# A minibinder at the surface of a fungal uridylate kinase

Target, uridylate kinase: MSLESAFTQDQISVIFVLGGPGAGKGTQCAKLVKDYGFVHLSAGDLLRAEQDREGSEFGSLIKNYIKEGLIVPQEITIQLLKNAILENYEKGSTKYLVDGFPRKMDQAITFEQVIVKAKFVLFFDCSETVMLERLLERGKSSGRIDDNIESIKKRFKTFIDTSMPVIEYFNEQSRVVKINCETSVDEVYEQVQSALKDRLDL

Starting binder, 83 residues: MTLEEFEEKATELVDRFFKNKDEEDEEAAREDAREILELIDEYAEENGIDYAEARLALILGEKISYYFSDDELQDVIEMIENR

The predicted pose of the binder on its target:
Amino acid sequence: MSLESAFTQDQISVIFVLGGPGAGKGTQCAKLVKDYGFVHLSAGDLLRAEQDREGSEFGSLIKNYIKEGLIVPQEITIQLLKNAILENYEKGSTKYLVDGFPRKMDQAITFEQVIVKAKFVLFFDCSETVMLERLLERGKSSGRIDDNIESIKKRFKTFIDTSMPVIEYFNEQSRVVKINCETSVDEVYEQVQSALKDRLDL
Amino acid sequence: MTLEEFEEKATELVDRFFKNKDEEDEEAAREDAREILELIDEYAEENGIDYAEARLALILGEKISYYFSDDELQDVIEMIENR
């Protein structure tokens, strides 16, 4: 029971969508929106839209953080997510995908204290090799990328290792569903749909 | 330049690129994409790393990825790469 949160799990269902670059999260979220009526909330999209919104109390601050290459304080991101959920809830929506958030433990904890306890995390789990191969393949048509991938693998591994603590936090609570994203888009979606059947009480 | 300076400059340029695209100023957006490519080349040269590693430093940037997806970052880079 969370008397301080804006919502209970009975009012709305929130799923965090996490995974590394090249995992195909966006494609999967779009399918869920189309087939199940989820509201897809991207933290990055909300921040960029807010910087230009007329009347925004945060717009100038967000613009400055982006121009300086800095991450906005989590309070702003959580407030934007809260505002977006409140607006959609008043229109009748009760199912939400939160994409690209949380990135840090304090964000996860604060979101669940202020807004709602998430039902579970969809974690798009690709191997480092597959994700790296996908990223490098997109650049190969330029002729600028050579075949020396060992130094590149080290940089990519560092990125992945710094992302894992949030996943482990939810996994210790048995709230992570790992999706093998090394298969076709349709096969990945079948796993996502199975996760919904197993974890989400619609 | 340091990784921090690279990320700062890249984030500003990528944000400017998308604003110019949204305003349908294609010439300005094309110039922003060129500046991004030049920034990647400069970072690679100054640090003695190849282009692929510098390119991934942008795409995997912790700060910039907070605002832009990896697909969006790759789309910007590819705009000029594919001339």

The site includes the target's glycine-rich loop around P21 and G22, nonpolar patches around I66 and F156, and the arginines R48, R103, R138 and R155. All structures and outcomes here are computed, not measured, so real binding may differ.

Every change is made in the binder. Each design is compared with the working design, the best so far, which is kept unless a replacement is named.

## Around the glycine-rich loop

Do V14A, L60I and Q74E together reduce the binder's hold on the target?

Prediction: Yes, the hold is reduced. Binder position 14 has no steady contact either way. I60 keeps target F156 and F159 but trades P21 for R155, while E74 leaves target R138 to hydrogen-bond with the G22 backbone. The binder shifts and helix 1 loses contacts, with no single change clearly responsible.

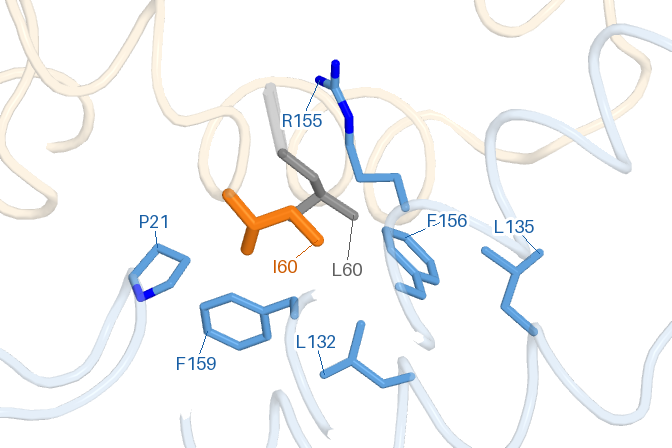
L60I near target P21, R155, F156 and F159, with the old side chain gray, the new one orange and target residues blue. Each close-up shows one of several predicted models, with close polar atoms joined by dashes; the text counts only contacts that most of the models share.

Do T11V, D70E and Q74E improve binding?

Prediction: Yes, greatly, and this becomes the working design. V11 covers target I66 and G69 as threonine did, but without a polar hydroxyl. The longer E70 keeps its contact with target P21 and its hydrogen bond to the G22 backbone, and now also rests against G22. E74 only grazes the target. The gain belongs to the three changes jointly.

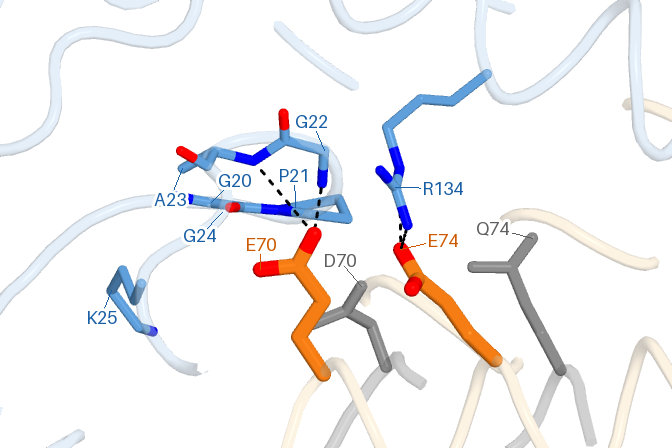
D70E and Q74E beside target P21, G22, K25 and R134.

Tell me whether K19Q affects binding.

Prediction: It doesn't appear to. Binder K19 forms a salt bridge with target D52, whereas glutamine merely brushes Q51. The bridge seems dispensable, perhaps because water competes for both charges.

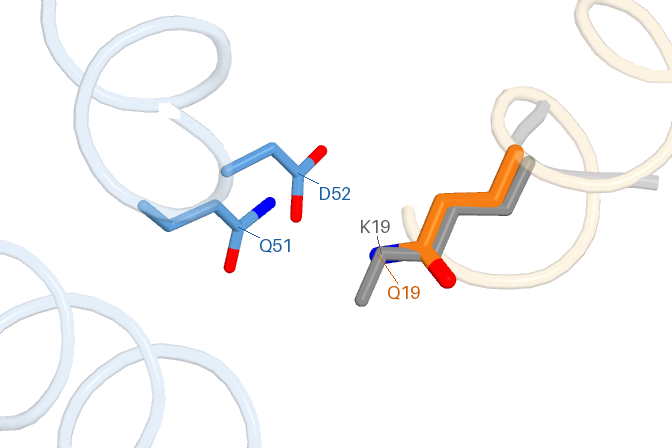
K19Q near target Q51 and D52.

Would you expect S65F, E70Q and E78A to help the binder engage?

Prediction: No, they should hinder it severely. F65 lies against target R103 and F159 but loses serine's side-chain hydrogen bond to R103. Q70 lets go of target G22, and A78 gives up a salt bridge to R138. Removing two acids may suit this positive surface poorly, though the added bulk could also matter.

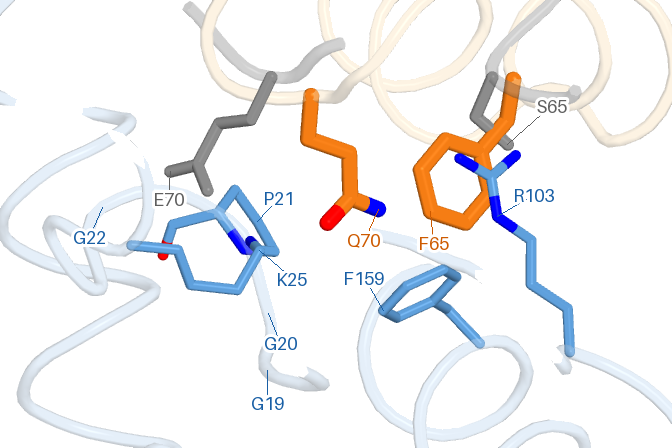
E70Q and S65F with target P21, G22, K25, R103 and F159.

## Helix 1 and the central contacts

Does D15W reduce the binder's hold?

Prediction: Yes, sharply. Like aspartate, tryptophan hydrogen-bonds to target Q51 and touches I66, and it also reaches L47 and R48. The extra contacts do not explain the loss, but the large ring may crowd a spot suited to something small.

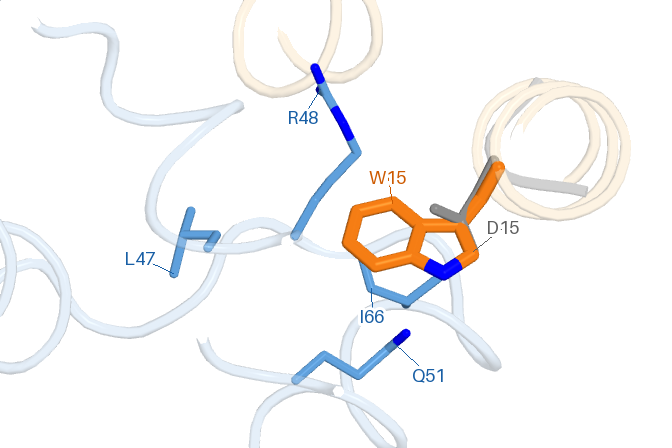
D15W among target L47, R48, Q51 and I66.

Do Y51W, L60H and E74Y improve binding?

Prediction: No, they make it worse. W51 settles against target R144 and Y74 against R138, where their predecessors made only glancing contacts. However, the more polar H60 loses target F156 and F159, and binder E53 detaches from S151 and R155. Either loss could outweigh the gains.

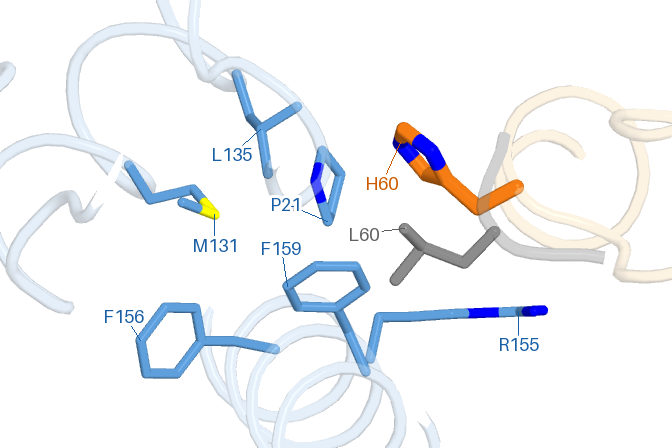
L60H near target P21, R155, F156 and F159.

Tell me whether Y43W, S65D and F68D affect binding.

Prediction: They seem to: binding weakens greatly. W43 reaches target N148 and I152, D65 replaces hydrogen bonds to target R103 with a salt bridge, and D68 loses the contact phenylalanine made with target R48. The binder adopts a different pose, so the new contacts are not simple additions to the old interface.

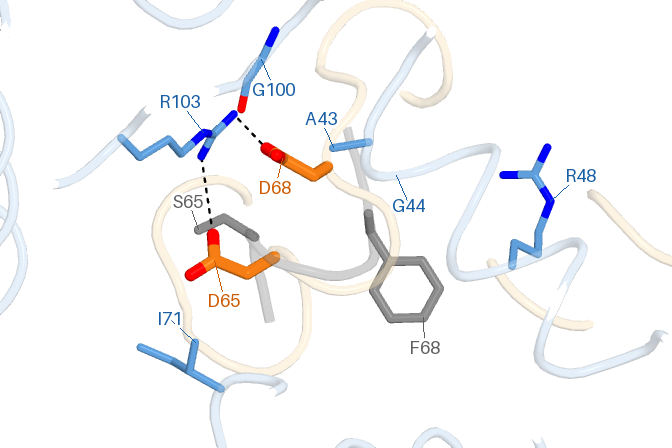
F68D and S65D near target R48, I71 and R103.

Would you expect D15N to help the binder engage?

Prediction: No, engagement seems unaffected. Asparagine preserves both the hydrogen bond to target Q51 and the contact with I66. Alongside the tryptophan result, this suggests that a compact polar shape matters more here than charge.

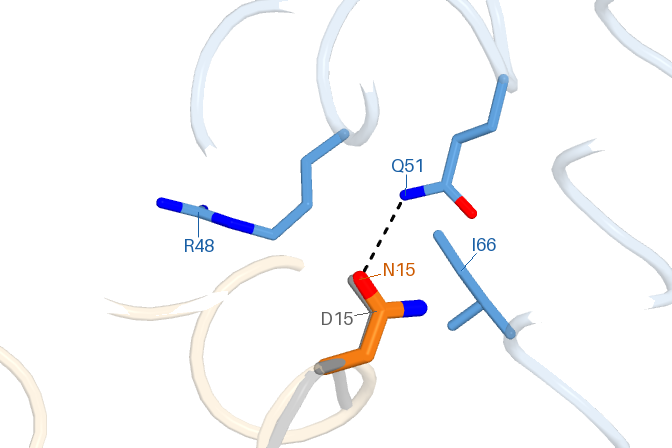
D15N beside target R48, Q51 and I66.

## Helices 3 and 4

Does Y67L loosen the binder's hold?

Prediction: Yes, by a lot. Binder Y67 nestles among target L47, I66, L70 and I71 and hydrogen-bonds to the backbone of L70 and V72. Leucine keeps L47, I66 and a backbone hydrogen bond to R48, but has neither the reach nor the hydroxyl for the rest. Neighbouring binder Y66 loses contacts too. This pocket apparently needs more than a nonpolar filling.

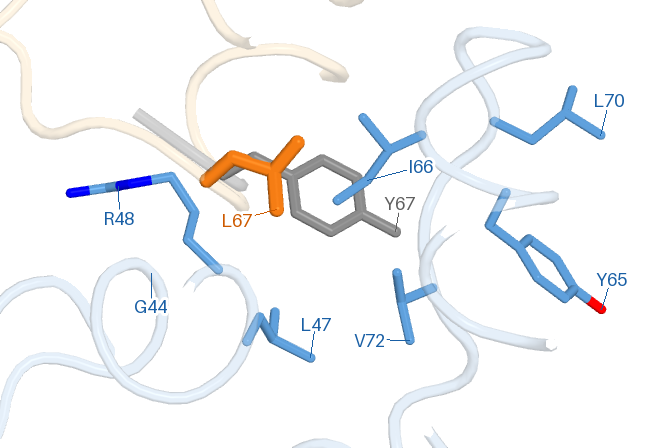
Y67L among target L47, I66, L70 and V72.

Do D50T, Y51H and Y67E improve binding?

Prediction: No, they make it far worse, and no reliable pose emerges. Binder D50 had hydrogen-bonded to target N148, and Y51 had grazed S142. Putting a charge in Y67's largely nonpolar pocket is a plausible cause, though it is not tested alone.

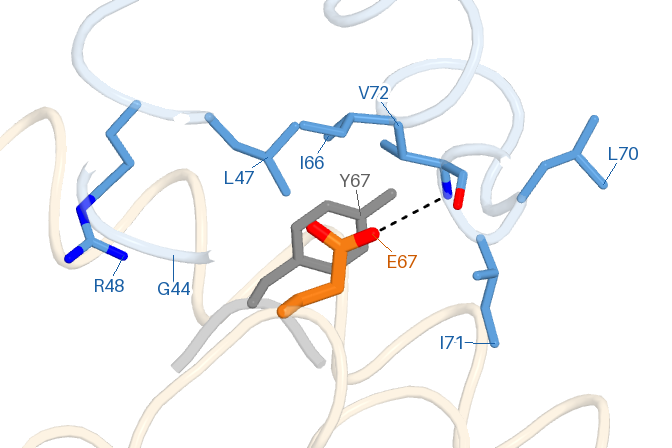
Y67E with target L47, I66, L70, I71 and V72.

Tell me whether E53T affects binding.

Prediction: It seems to: binding weakens greatly. Binder E53 hydrogen-bonds to target S151 and forms a salt bridge with R155. Threonine, shorter and uncharged, makes no lasting contact. Unlike the K19 bridge, this polar pairing looks important.

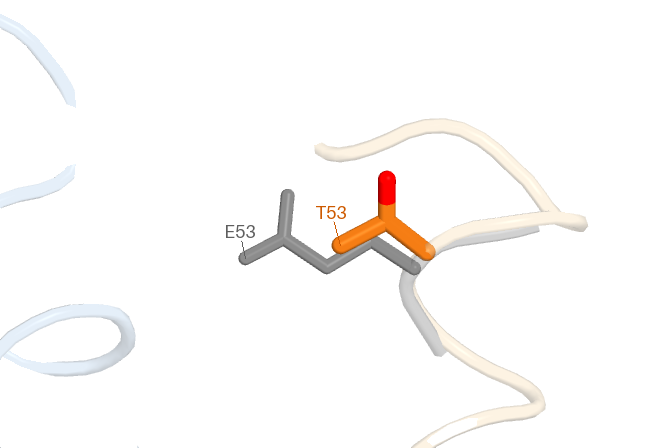
E53T, with the old binder laid onto the new pose and no target residue close enough to draw.

Would you expect I64L to help the binder engage?

Prediction: Yes, it should help, and this becomes the working design. Neither side chain steadily touches the target, so the effect is probably indirect: leucine suits helices well and may seat helix 4 differently. Binder L56 gains target F156 and Y67 gains V72, although S65 loses its side-chain hydrogen bond to R103.

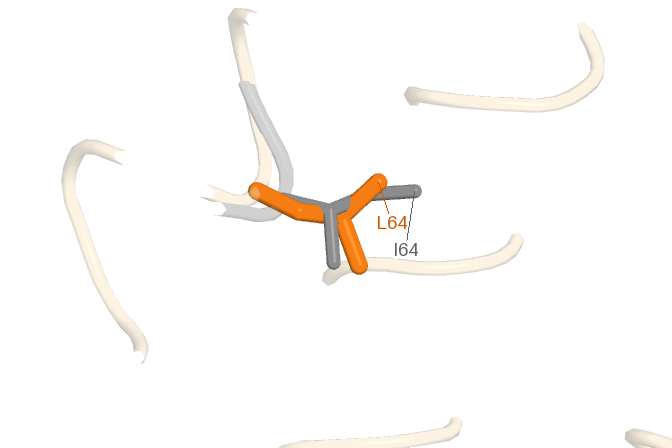
I64L, with no target residue close enough to draw.

## Helix 5 and its neighbours

Does E74D reduce the binder's hold?

Prediction: Yes, the hold is reduced. In the working design, E74 now lies against target P21 and L135, hydrogen-bonds to the G22 backbone and forms a salt bridge with R138. Aspartate has the same charge but only skims R138, so the extra carbon of reach seems to matter.

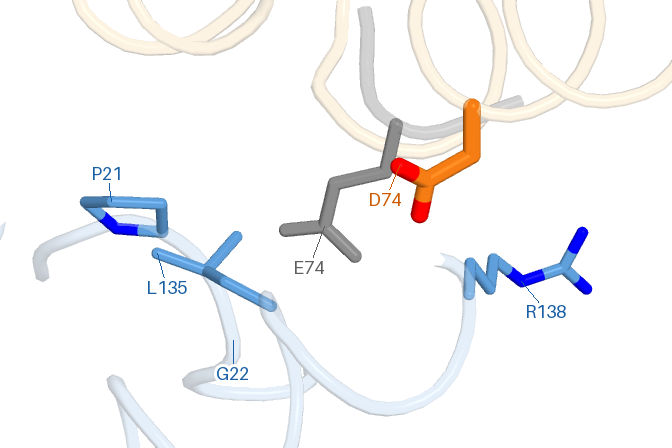
E74D near target P21, G22, L135 and R138.

Do V11F, L56E and E70D improve binding?

Prediction: No, they make it far worse, leaving no dependable pose. F11 adds bulk where valine met target I66 and G69. E56 puts a charge where leucine met target I152, R155 and F156. D70 shortens an acid that by now pairs with target K25 and R103. Any of these could contribute.

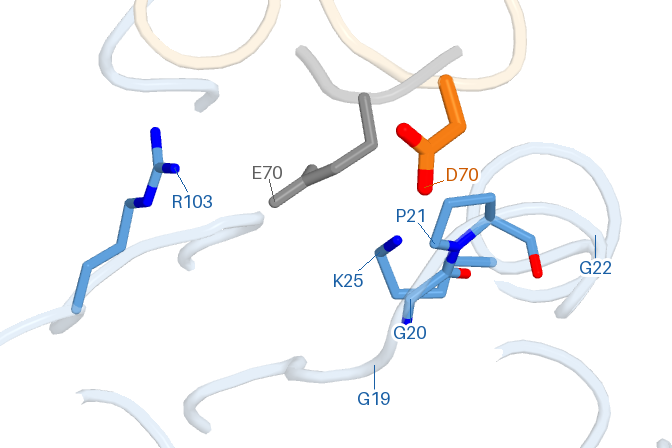
E70D with target G20, P21, K25 and R103.

Tell me whether E62Y affects binding.

Prediction: It seems to: binding weakens greatly. Tyrosine trades a salt bridge with target K104 for contact with I71. Binder E53 also loses its bridge to target R155, and L56 leaves R155 and F156, suggesting that the disturbance spreads to helix 3.

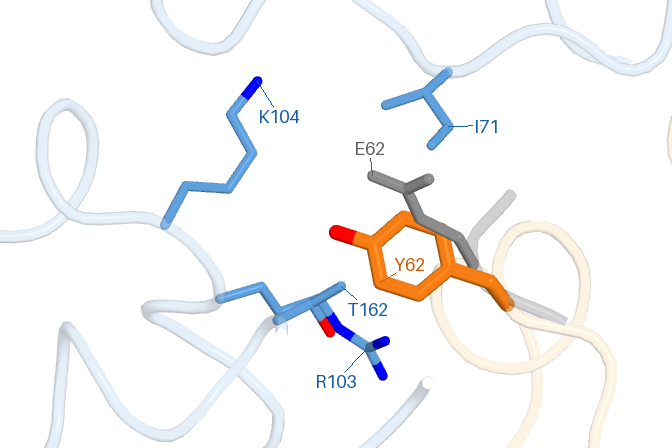
E62Y near target I71, R103 and K104.

Would you expect D15M, I59Y and Y66M to help the binder engage?

Prediction: No, they should hinder it severely. M15 touches target R48 and I66 but loses the hydrogen bond to Q51. Y59 meets target L135 in place of P21, and M66 keeps target I71 but loses R103. The salt bridges of binder K19 and E53 also disappear, and the causes cannot be separated.

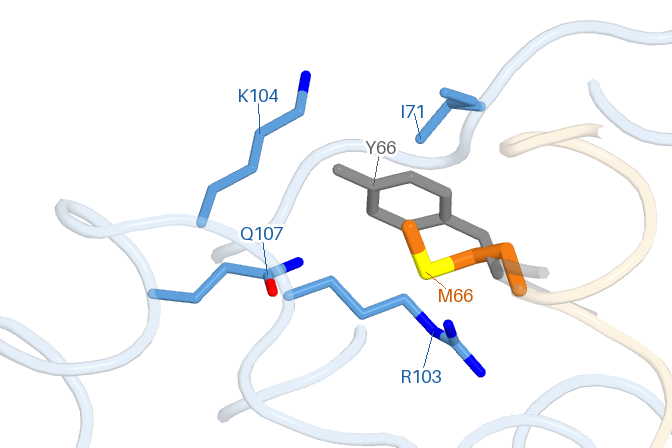
Y66M near target I71, R103, K104 and Q107.

Does E78M weaken the binder's hold?

Prediction: No, the hold is essentially unchanged. Binder E78 makes only slight contact with target R138 here, and methionine rests against it. Binder E74 and D75 already pair with that arginine, which may make another acid unnecessary.

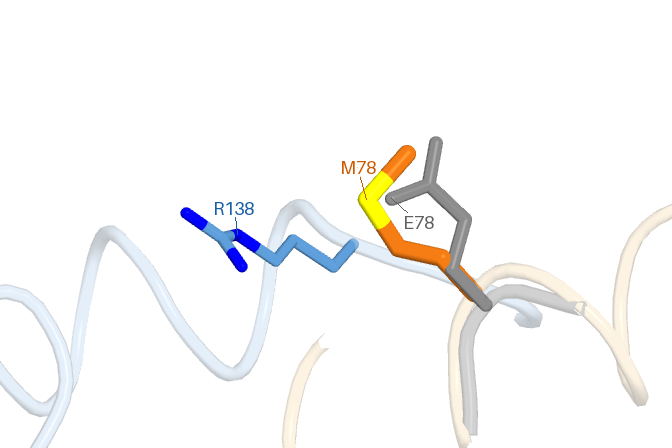
E78M beside target R138.

## What the target wants

The best design carries T11V, I64L, D70E and Q74E. It has a confidently modelled interface and is predicted to bind far better than the starting binder.

Final sequence: MTLEEFEEKAVELVDRFFKNKDEEDEEAAREDAREILELIDEYAEENGIDYAEARLALILGEKLSYYFSEDELEDVIEMIENR

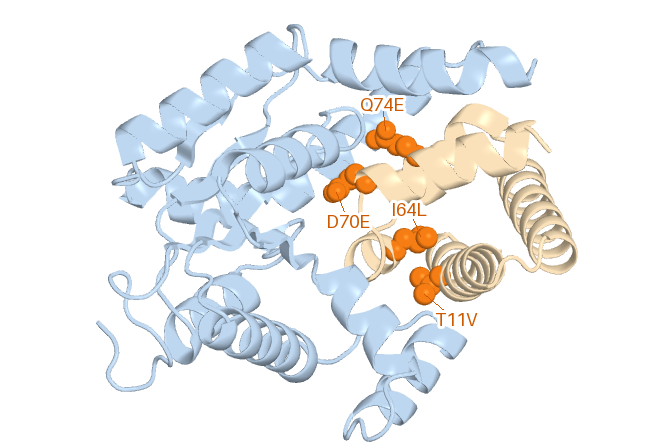
The final complex, with the target pale blue, the binder pale orange and side chains that differ from the start as orange spheres.

The predictions favor long acids facing the target's positive residues: binder E53 at R155, E62 at K104 and E74 at R138. Binder E70 at K25 and R103 fits this pattern, though it is only ever changed in combination. They also favor tyrosine at binder position 67, combining a ring for the L47 and I66 pocket with a hydroxyl for the target backbone. Position 15 suits a small polar residue, and position 64 prefers leucine to isoleucine.

With less direct evidence, they support keeping binder V11, L56 and L60 on the nonpolar patches and Y66 against target R103. Positions 19 and 78 tolerate the uncharged replacements tried.

Avoid shortening the key acids, replacing Y67, or placing large rings at positions 15 and 62. On this surface, touching more target residues does not by itself improve predicted binding.